# Nanobody design against a Paenibacillus mucilaginosus XRE family transcriptional regulator

Target sequence: MVGVKKAVIKKEVLLSEMKRKKVLSMKELASNTGISQSTLSLIMNGKRSPGSKVIGSMIAYFECSFERLFFYDTPLTKVNNK

Starting nanobody, numbered sequentially rather than by an antibody scheme: QVQLQESGGGLVQAGGSLRLSCAASGTIFSLYDAGWYRQAPGKEREFVAAISSGGSTNYADSVKGRFTISRDNAKNTVYLQMNSLKPEDTAVYYCAVEREVDGGLYSEQYWGQGTQVTVSS

Folding the sequences together gives this model.
């Protein structure tokens, strides 16, 4: 996708997918995805935006679409909630 | 740190042309993908055009054939040439840049303040 967009993880969906996969902690998620626990924390807290490496690893691990776990945010306007 | 400044907006009659510019400072602009977005009153922001760091371009269907994005890395500037303007092109136009850092772990993006384009009939 060519464009300037900020990906944001859907926290509630991530937690649901972790339950489905029986992943009980962020430490276990880090081990299973190869994404460090510190990187996961920064992304979950909104302090950093996920890059393609994180996005690809999460999509591969959970076997889902980008749209399942992520959405694009534009910081200058609010996103329509529907 | 990274700052973007749009210019070139204004009032123009339908069928006319405008050229928007976005000057980047505080970074190595050639490393970034760049793009233009627009937002009309009461509407969500929509994609207009983008140009990758390697020069590949992409356009929204509503502007294909009328708008051209280009970049001048020596001037740290991205341009949007807007031809055959229509009243529905009326919006605030925003410049944005994006790159990945730390080996693709994170994405960084920056946005300009916007420039108003008004197309009258």
């Amino acid at each position: 996708m060519v464009g300037v967009k900020k990906a944001v993880i859907k926290k509630e969906v991530l937690l649901s997918e972790m339950k489905r996969k029986k992943v009980l902690s962020m430490k276990e998620l880090a081990s299973n995805t190869g994404i460090s626990q510190s990187t996961l924390s920064l992304i979950m807290n909104g302090k950093r935006s996920p890059g393609s490496k994180v996005i690809g690893s999460m999509i591969a691990y959970f076997e889902c679409s980008f749209e399942r776990l992520f959405f694009y945010d534009t910081p200058l306007t609010k996103v329509n909630n529907k | 740190q990274v700052q973007l400044q749009e210019s070139g907006g204004g009032l123009v009659q339908a069928g006319g042309s405008l050229r928007l510019s976005c000057a980047a400072s505080g970074t190595i602009f050639s490393l970034y993908d760049a793009g233009w977005y627009r937002q009309a009153p009461g509407k969500e922001r929509e994609f207009v055009a983008a140009i990758s760091s390697g020069g590949s371009t992409n356009y929204a269907d509503s502007v294909k054939g009328r708008f051209t994005i280009s970049r001048d890395n020596a001037k740290n500037t991205v341009y949007l040439q807007m031809n055959s303007l229509k009243p529905e092109d009326t919006a605030v136009y925003y410049c944005a840049v994006e790159r990945e850092v730390d080996g693709g772990l994170y994405s960084e993006q920056y946005w300009g303040q916007g420039t108003q384009v008004t197309v009258s009939s």

All structures and binding effects described here are predicted by computation, not measured in a laboratory.

## 1. Val97Met and Ser107Lys

What happens when two CDR3 side chains grow longer? Binder Val97 only grazes target Val4, while binder Ser107 forms a backbone-to-backbone hydrogen bond with target Ser49.

The pair is predicted to be neutral, so the starting design remains the reference, the best design so far. Met97 still grazes target Val4, and Lys107 keeps the hydrogen bond, probably because that bond needs no particular side chain.

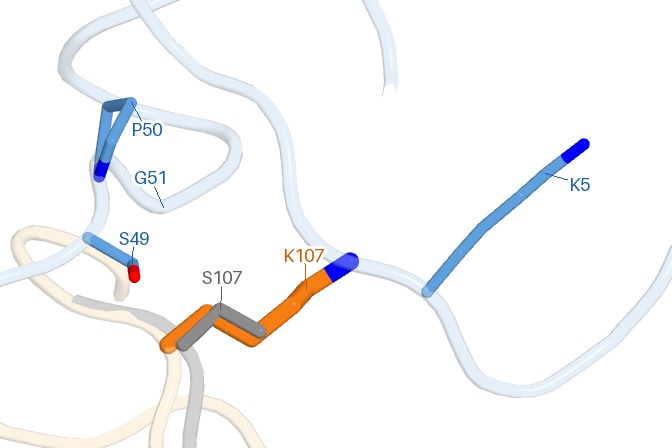
Ser107Lys beside target Lys5, Ser49, Pro50 and Gly51, with the old side chain gray, the new one orange and target residues blue. The close-ups each come from a single predicted structure, whose polar contacts are dashed; the description keeps to bonds found in a majority of the models.

## 2. Tyr106His and Ser107Thr

How do a smaller ring and a branched neighbor fare in CDR3? Binder Tyr106 hydrogen-bonds to target Thr39 and packs against Thr39, Ile43 and Arg48. Binder Ser107 pairs with the backbone of target Ser49.

The variant ranks far lower, and no reliable binding arrangement emerges. Histidine may lack tyrosine's reach, or threonine may crowd the paired backbones; the effects cannot be separated.

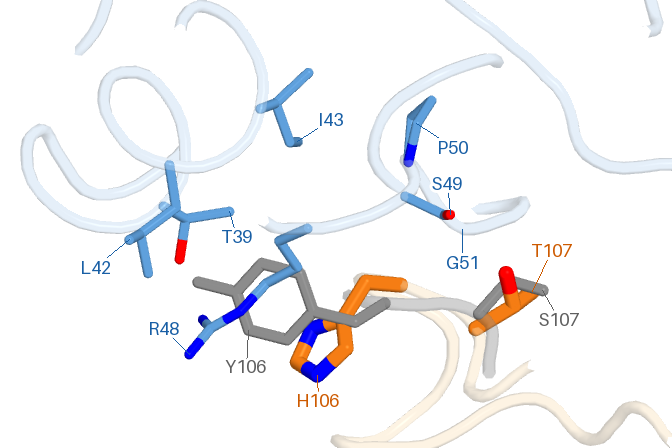
Tyr106His and Ser107Thr with target Thr39, Leu42, Ile43 and Arg48 through Gly51.

## 3. Gly103Tyr

What does an aromatic ring do in place of binder Gly103, a CDR3 residue that just brushes target Lys53?

The ranking is essentially unchanged, and the reference stays. Tyr103 also only brushes target Lys53, suggesting that there is room here but little for a ring to rest on.

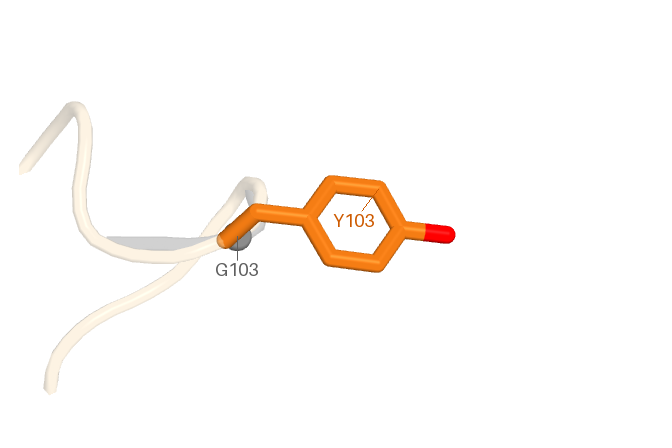
Gly103Tyr, with no target residue close enough to be drawn.

## 4. Gly104Asp

What about an acidic side chain on the next glycine? Binder Gly104 hydrogen-bonds through its backbone to the backbone of target Ser52 and Lys53.

This edit is predicted to be strongly deleterious, leaving no dependable model of the complex. Although a lysine is nearby, such a close backbone approach may require glycine's small size or flexibility.

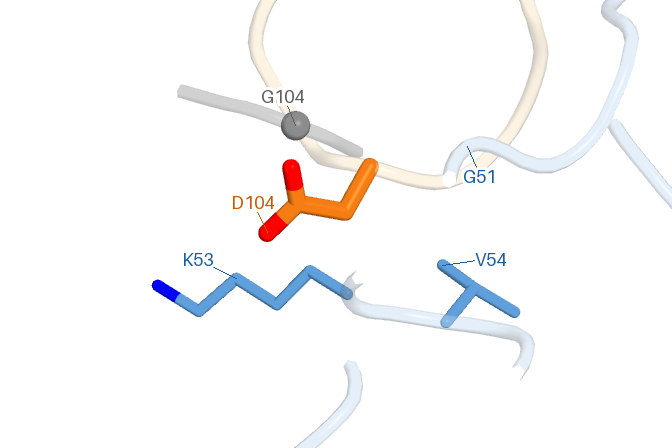
Gly104Asp laid onto the reference pose, near target Gly51, Lys53 and Val54.

## 5. Ala34Met and Gly103Arg

How does the binder respond to longer side chains at two marginal contacts? Its Ala34, in CDR1, lightly touches target Val4, and its Gly103 lightly touches target Lys53.

The variant is a better predicted binder and becomes the reference, carrying both edits forward. Met34 and Arg103 remain marginal, and binder Asp102 loses its salt bridge to target Arg48. The contacts do not explain the gain, and neither edit can be credited alone.

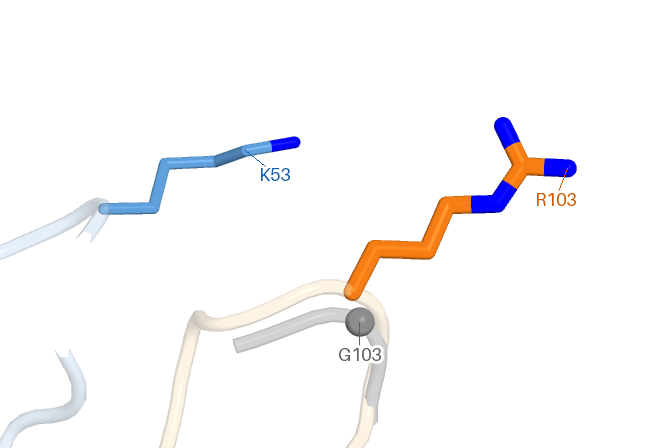
Gly103Arg beside target Lys53.

## 6. Asp33Ser and Gln109Tyr

What follows from removing a CDR1 charge while adding a CDR3 ring? Binder Asp33 grazes target Val4. Binder Gln109 lies against target Lys5 and Lys6 and hydrogen-bonds to the Lys5 backbone.

This variant is predicted to bind more tightly, and both edits enter the reference. Tyr109 keeps glutamine's contacts and adds packing on target Val4 and Pro75, while Ser33 skims target Gly3 and Val4. Binder Phe47 now meets target Lys5, and binder Glu108 forms a salt bridge with target Arg48. A ring spanning these nonpolar surfaces plausibly helps, though Ser33 may contribute.

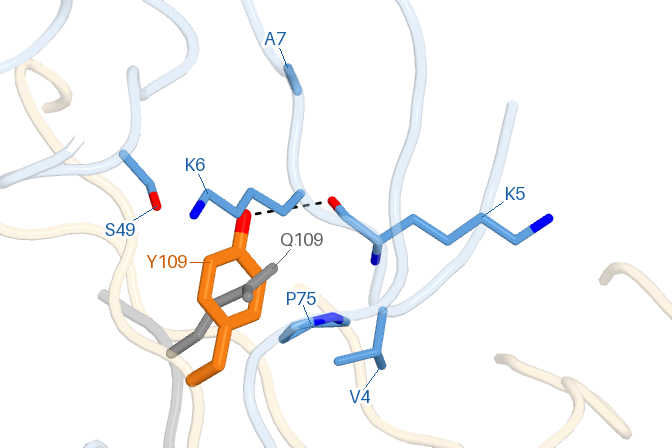
Gln109Tyr among target Val4 through Ala7, Ser49 and Pro75.

## 7. Asn58Phe and Glu100Asn

What happens when two hydrogen-bonding residues change together? Binder Asn58, in CDR2, packs on target Val2 and bonds to its backbone. Binder Glu100, in CDR3, rests against target Ser52 and bonds to its side chain and backbone.

The result is a much poorer predicted binder, with no trustworthy placement on the target. Phenylalanine's side chain cannot hydrogen-bond, and asparagine is shorter than glutamate and uncharged, so either site could suffer.

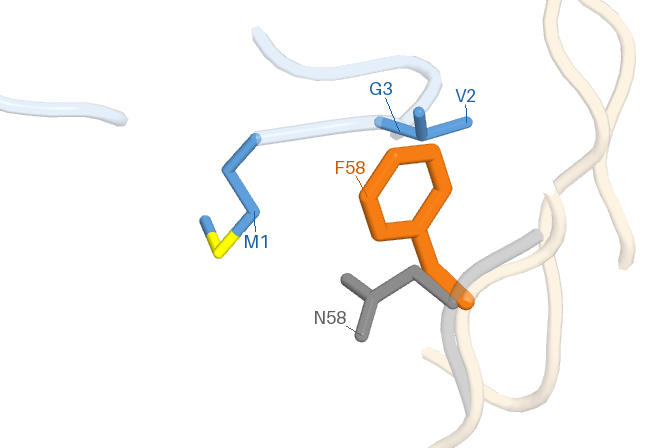
Asn58Phe laid onto the reference pose, near target Met1, Val2 and Gly3.

## 8. Asn58Phe

What does this edit do alone, with binder Glu100 retained? The replaced Asn58 supplies both packing and a hydrogen bond to the backbone of target Val2.

Predicted binding is far weaker. Phe58 packs on target Met1 and Val2, but the hydrogen bond disappears. Nonpolar contact apparently cannot replace the amide's hold on the backbone. This edit could account for the previous loss, leaving the effect of Glu100Asn unknown.

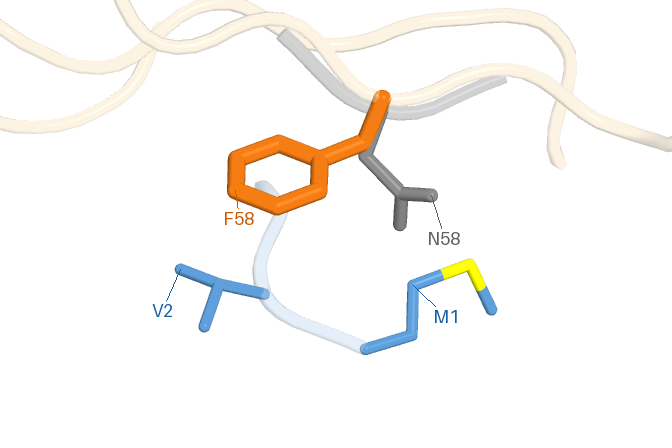
Asn58Phe beside target Met1 and Val2.

## 9. Tyr109Ser

How does a small hydroxyl side chain compare with a large one? Binder Tyr109 packs against target Val4, Lys5, Lys6 and Pro75 and hydrogen-bonds to the Lys5 backbone.

The variant ranks much lower and has no convincing bound arrangement. Serine is probably too short to span those surfaces, which supports a role for the ring.

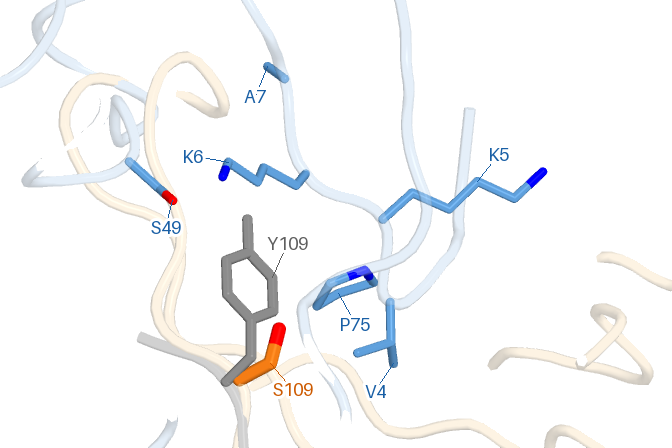
Tyr109Ser laid onto the reference pose, near target Val4 through Ala7, Ser49 and Pro75.

## 10. Ser52Tyr and Tyr109His

What if CDR2 gains a ring while the CDR3 ring shrinks? Binder Ser52 sits against target Val2, and binder Tyr109 reaches from target Val4, Lys5 and Lys6 to Pro75.

The pair is predicted to be deleterious. Binder Tyr52 packs on target Gly3 and bonds to its backbone, while binder Ala50 loses contact with that glycine. His109 retains tyrosine's contacts except target Pro75. Its shorter reach may matter, but both edits could contribute.

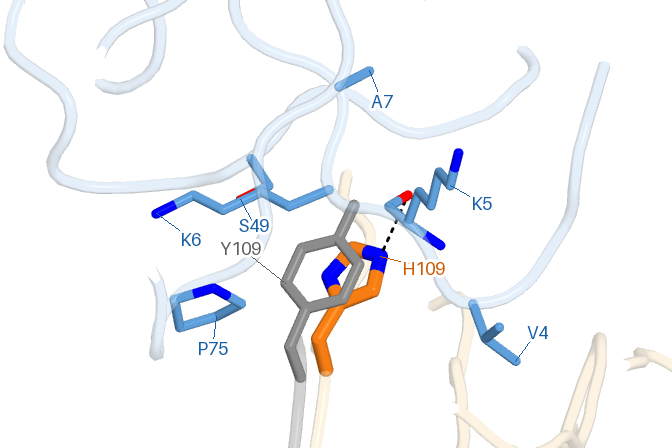
Tyr109His among target Val4 through Ala7, Ser49 and Pro75.

## 11. Ser56Gly

What is the effect of removing the side chain of binder Ser56, a CDR2 residue in only faint contact with target Val2?

This variant is predicted to bind more weakly. It adopts a different pose, with Gly56 brushing target Val79 and Asn80. The original contact explains little; added flexibility in CDR2 is one possible cause.

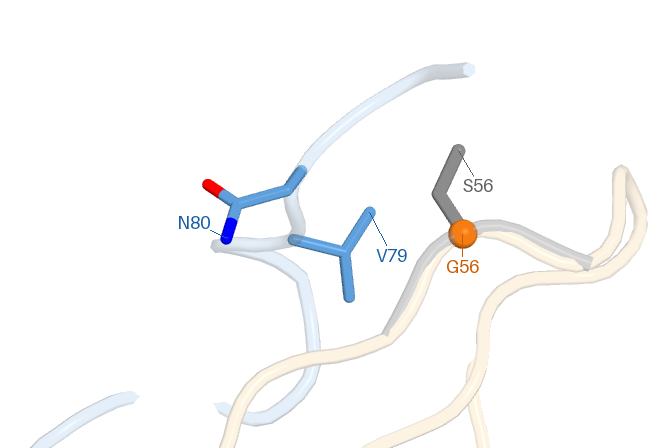
Ser56Gly near target Val79 and Asn80, with the old binder laid onto the new pose.

## 12. Val101Pro

How does a more rigid CDR3 fare? Binder Val101 makes only glancing contact with target Arg48.

The edit is predicted to be highly deleterious, and the binder finds no reliable placement. Proline restricts the backbone and removes its amide hydrogen, which may distort the loop that presents binder Glu100, Gly104 and Tyr106.

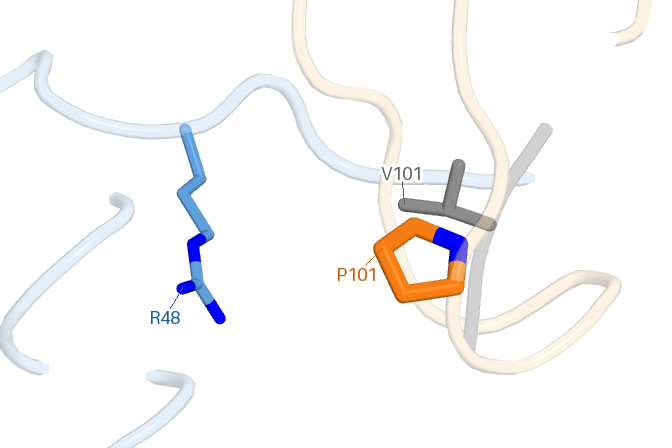
Val101Pro beside target Arg48.

## 13. Ser33Thr and Ser56Gly

What happens when the CDR2 glycine edit is combined with an extra methyl group in CDR1? Binder Ser33 skims target Gly3 and Val4, and binder Ser56 skims target Val2.

The variant ranks far below the reference, without a credible bound model. Ser56Gly alone causes a smaller loss, so Thr33 seems to add to it, perhaps through crowding.

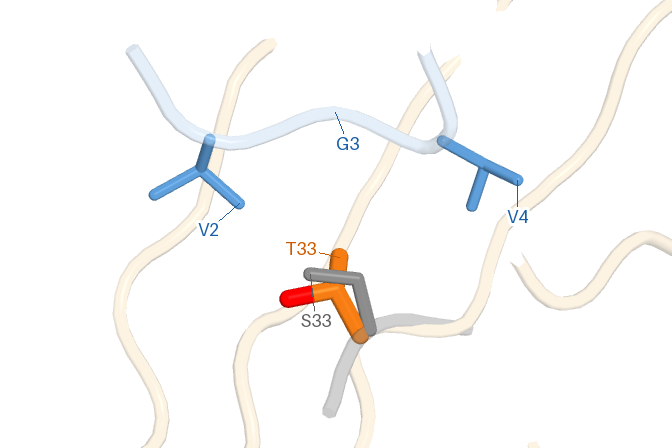
Ser33Thr laid onto the reference pose, near target Val2, Gly3 and Val4.

## 14. Gly104Tyr and Tyr106Trp

What does more aromatic bulk do in CDR3? Binder Gly104 pairs with the backbone of target Ser52 and Lys53. Binder Tyr106 bonds to target Thr39 and packs on it, Ile43 and Arg48.

This is a far poorer predicted binder, and its position on the target is uncertain. As with aspartate, a side chain at 104 may obstruct backbone pairing. Tryptophan also lacks tyrosine's hydroxyl, so the blame cannot be assigned.

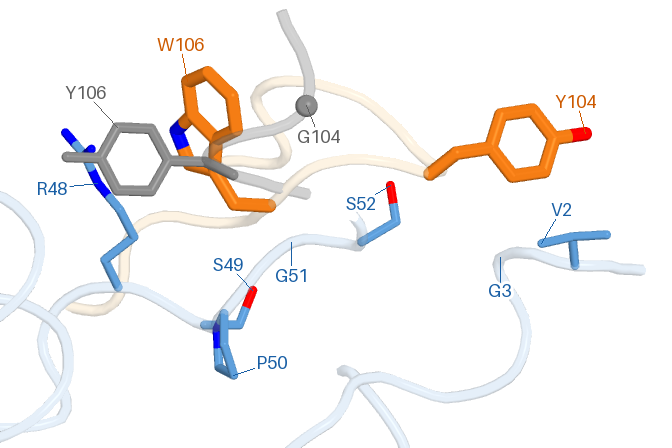
Gly104Tyr and Tyr106Trp with target Val2, Gly3 and Arg48 through Ser52.

## 15. Tyr32Ser

What comes of trimming binder Tyr32, a CDR1 residue with no persistent target contact?

The edit is predicted to be beneficial and joins the reference. Ser32 makes no persistent contact either, and binder Glu100 loses its packing on target Ser52 while retaining its hydrogen bonding. The contacts offer no explanation; an indirect effect on loop shape is possible.

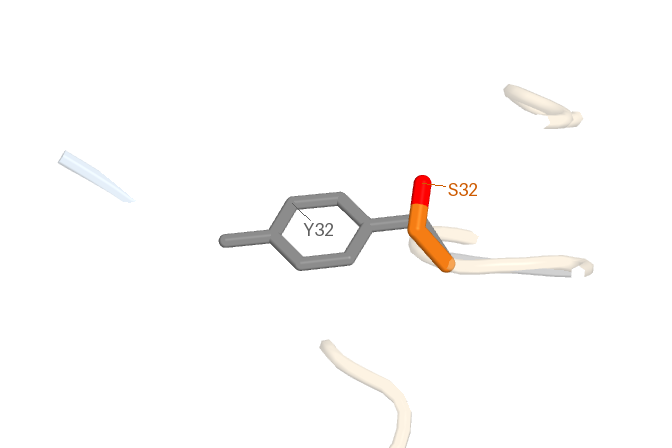
Tyr32Ser, with no target residue close enough to be drawn.

## 16. Tyr109Glu

How does a negative charge fare beside the target's lysines? Binder Tyr109 lies against target Val4, Lys5, Lys6 and Pro75 and bonds to the Lys5 backbone.

The variant ranks lower. Glu109 packs only on target Lys6, loses the hydrogen bond and forms no salt bridge. Binder Phe47 also parts from target Lys5. This site appears to favor broad packing and backbone bonding over opposite charge.

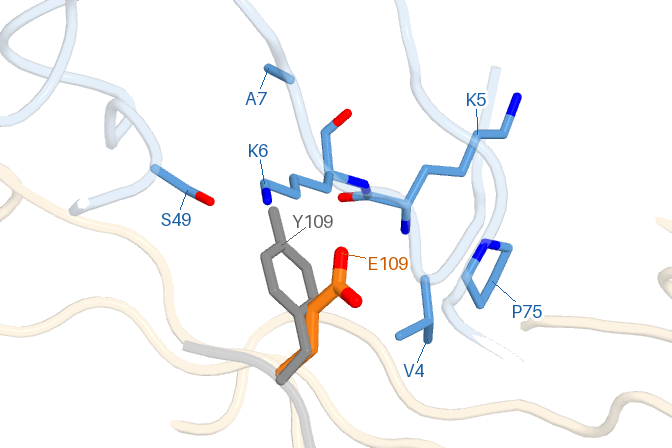
Tyr109Glu among target Val4 through Ala7, Ser49 and Pro75.

## 17. Gly35Ser and Asn58Tyr

What do two new hydroxyl groups bring? Binder Gly35, in CDR1, grazes target Val4. Binder Asn58 packs on target Met1 and Val2 and bonds to the Val2 backbone.

The variant is predicted to bind much more weakly. Ser35 gains packing and a hydrogen bond to the backbone of target Val4, but Tyr58 keeps only packing on target Val2. The lost bond echoes Asn58Phe, making Tyr58 the likelier cause, although Ser35 is not tested alone.

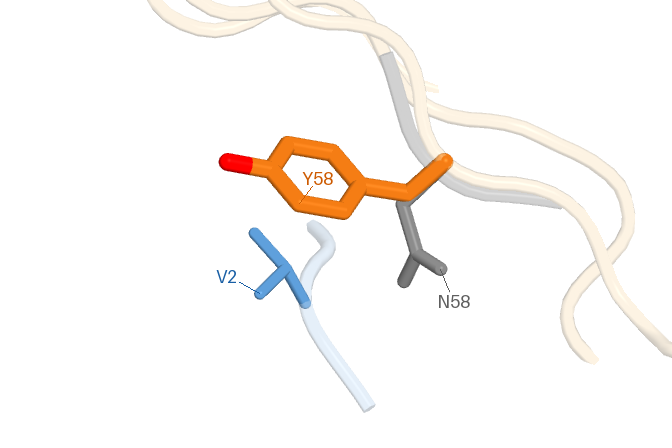
Asn58Tyr beside target Val2, with the old binder laid onto the new pose.

## 18. Ala50Leu and Tyr109Trp

What happens when two packing residues are enlarged? Binder Ala50, in CDR2, sits against target Val2 and Gly3. Binder Tyr109 contacts target Val4 through Lys6 and Pro75.

The pair ranks far lower, and the pose shifts. Leu50 merely grazes target Lys5. Trp109 keeps its contacts with target Lys5 and Lys6 but loses Val4 and Pro75, and binder Asn58 no longer bonds to target Val2. Added bulk at either position may displace the target's N-terminal segment.

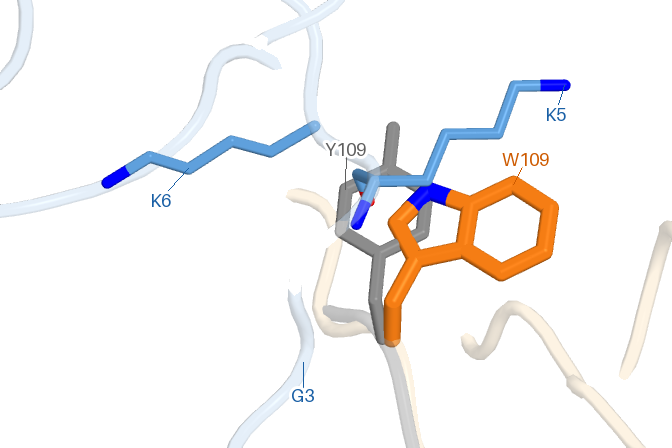
Tyr109Trp near target Gly3, Lys5 and Lys6, with the old binder laid onto the new pose.

## What this target wants from a binder

The best design is variant 15, carrying Tyr32Ser, Asp33Ser, Ala34Met, Gly103Arg and Gln109Tyr. It is a far better predicted binder than the starting nanobody, with moderate confidence in its modelled interface.

Final sequence: QVQLQESGGGLVQAGGSLRLSCAASGTIFSLSSMGWYRQAPGKEREFVAAISSGGSTNYADSVKGRFTISRDNAKNTVYLQMNSLKPEDTAVYYCAVEREVDRGLYSEYYWGQGTQVTVSS

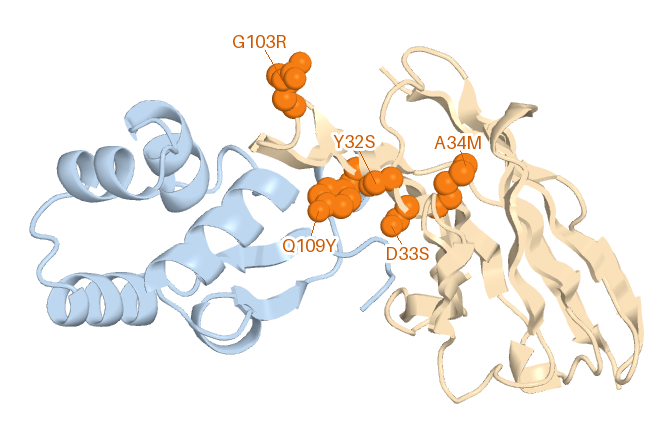
The final complex, with the target pale blue, the binder pale orange and side chains that differ from the start as orange spheres.

The predictions favor a close fit along the target's N-terminal segment. The binder does best with an amide at Asn58 to hydrogen-bond the backbone of target Val2, small residues at Ala50 and Ser52, and a ring at Tyr109 bridging target Val4 through Lys6 to Pro75. Framework residues Tyr37, Phe47 and Trp111, never varied, add aromatic packing on target Val4, Lys5 and Pro75, respectively.

They also favor preserving CDR3's backbone pairing with target Ser49 and Gly51 through Lys53, with glycine at binder position 104. Binder Tyr106 supplies a ring and hydroxyl near target Thr39 and Ile43, and binder Glu100 bonds to target Ser52, though neither is tested alone. Acidic binder residues Asp102 and Glu108 meet target Arg48 in the final model.

Binder position 103 accepts large side chains, and serine outranks tyrosine at 32. The predictions argue against aromatics at 58, proline at 101, glycine at 56, replacing Gly104, and short or acidic residues at 109.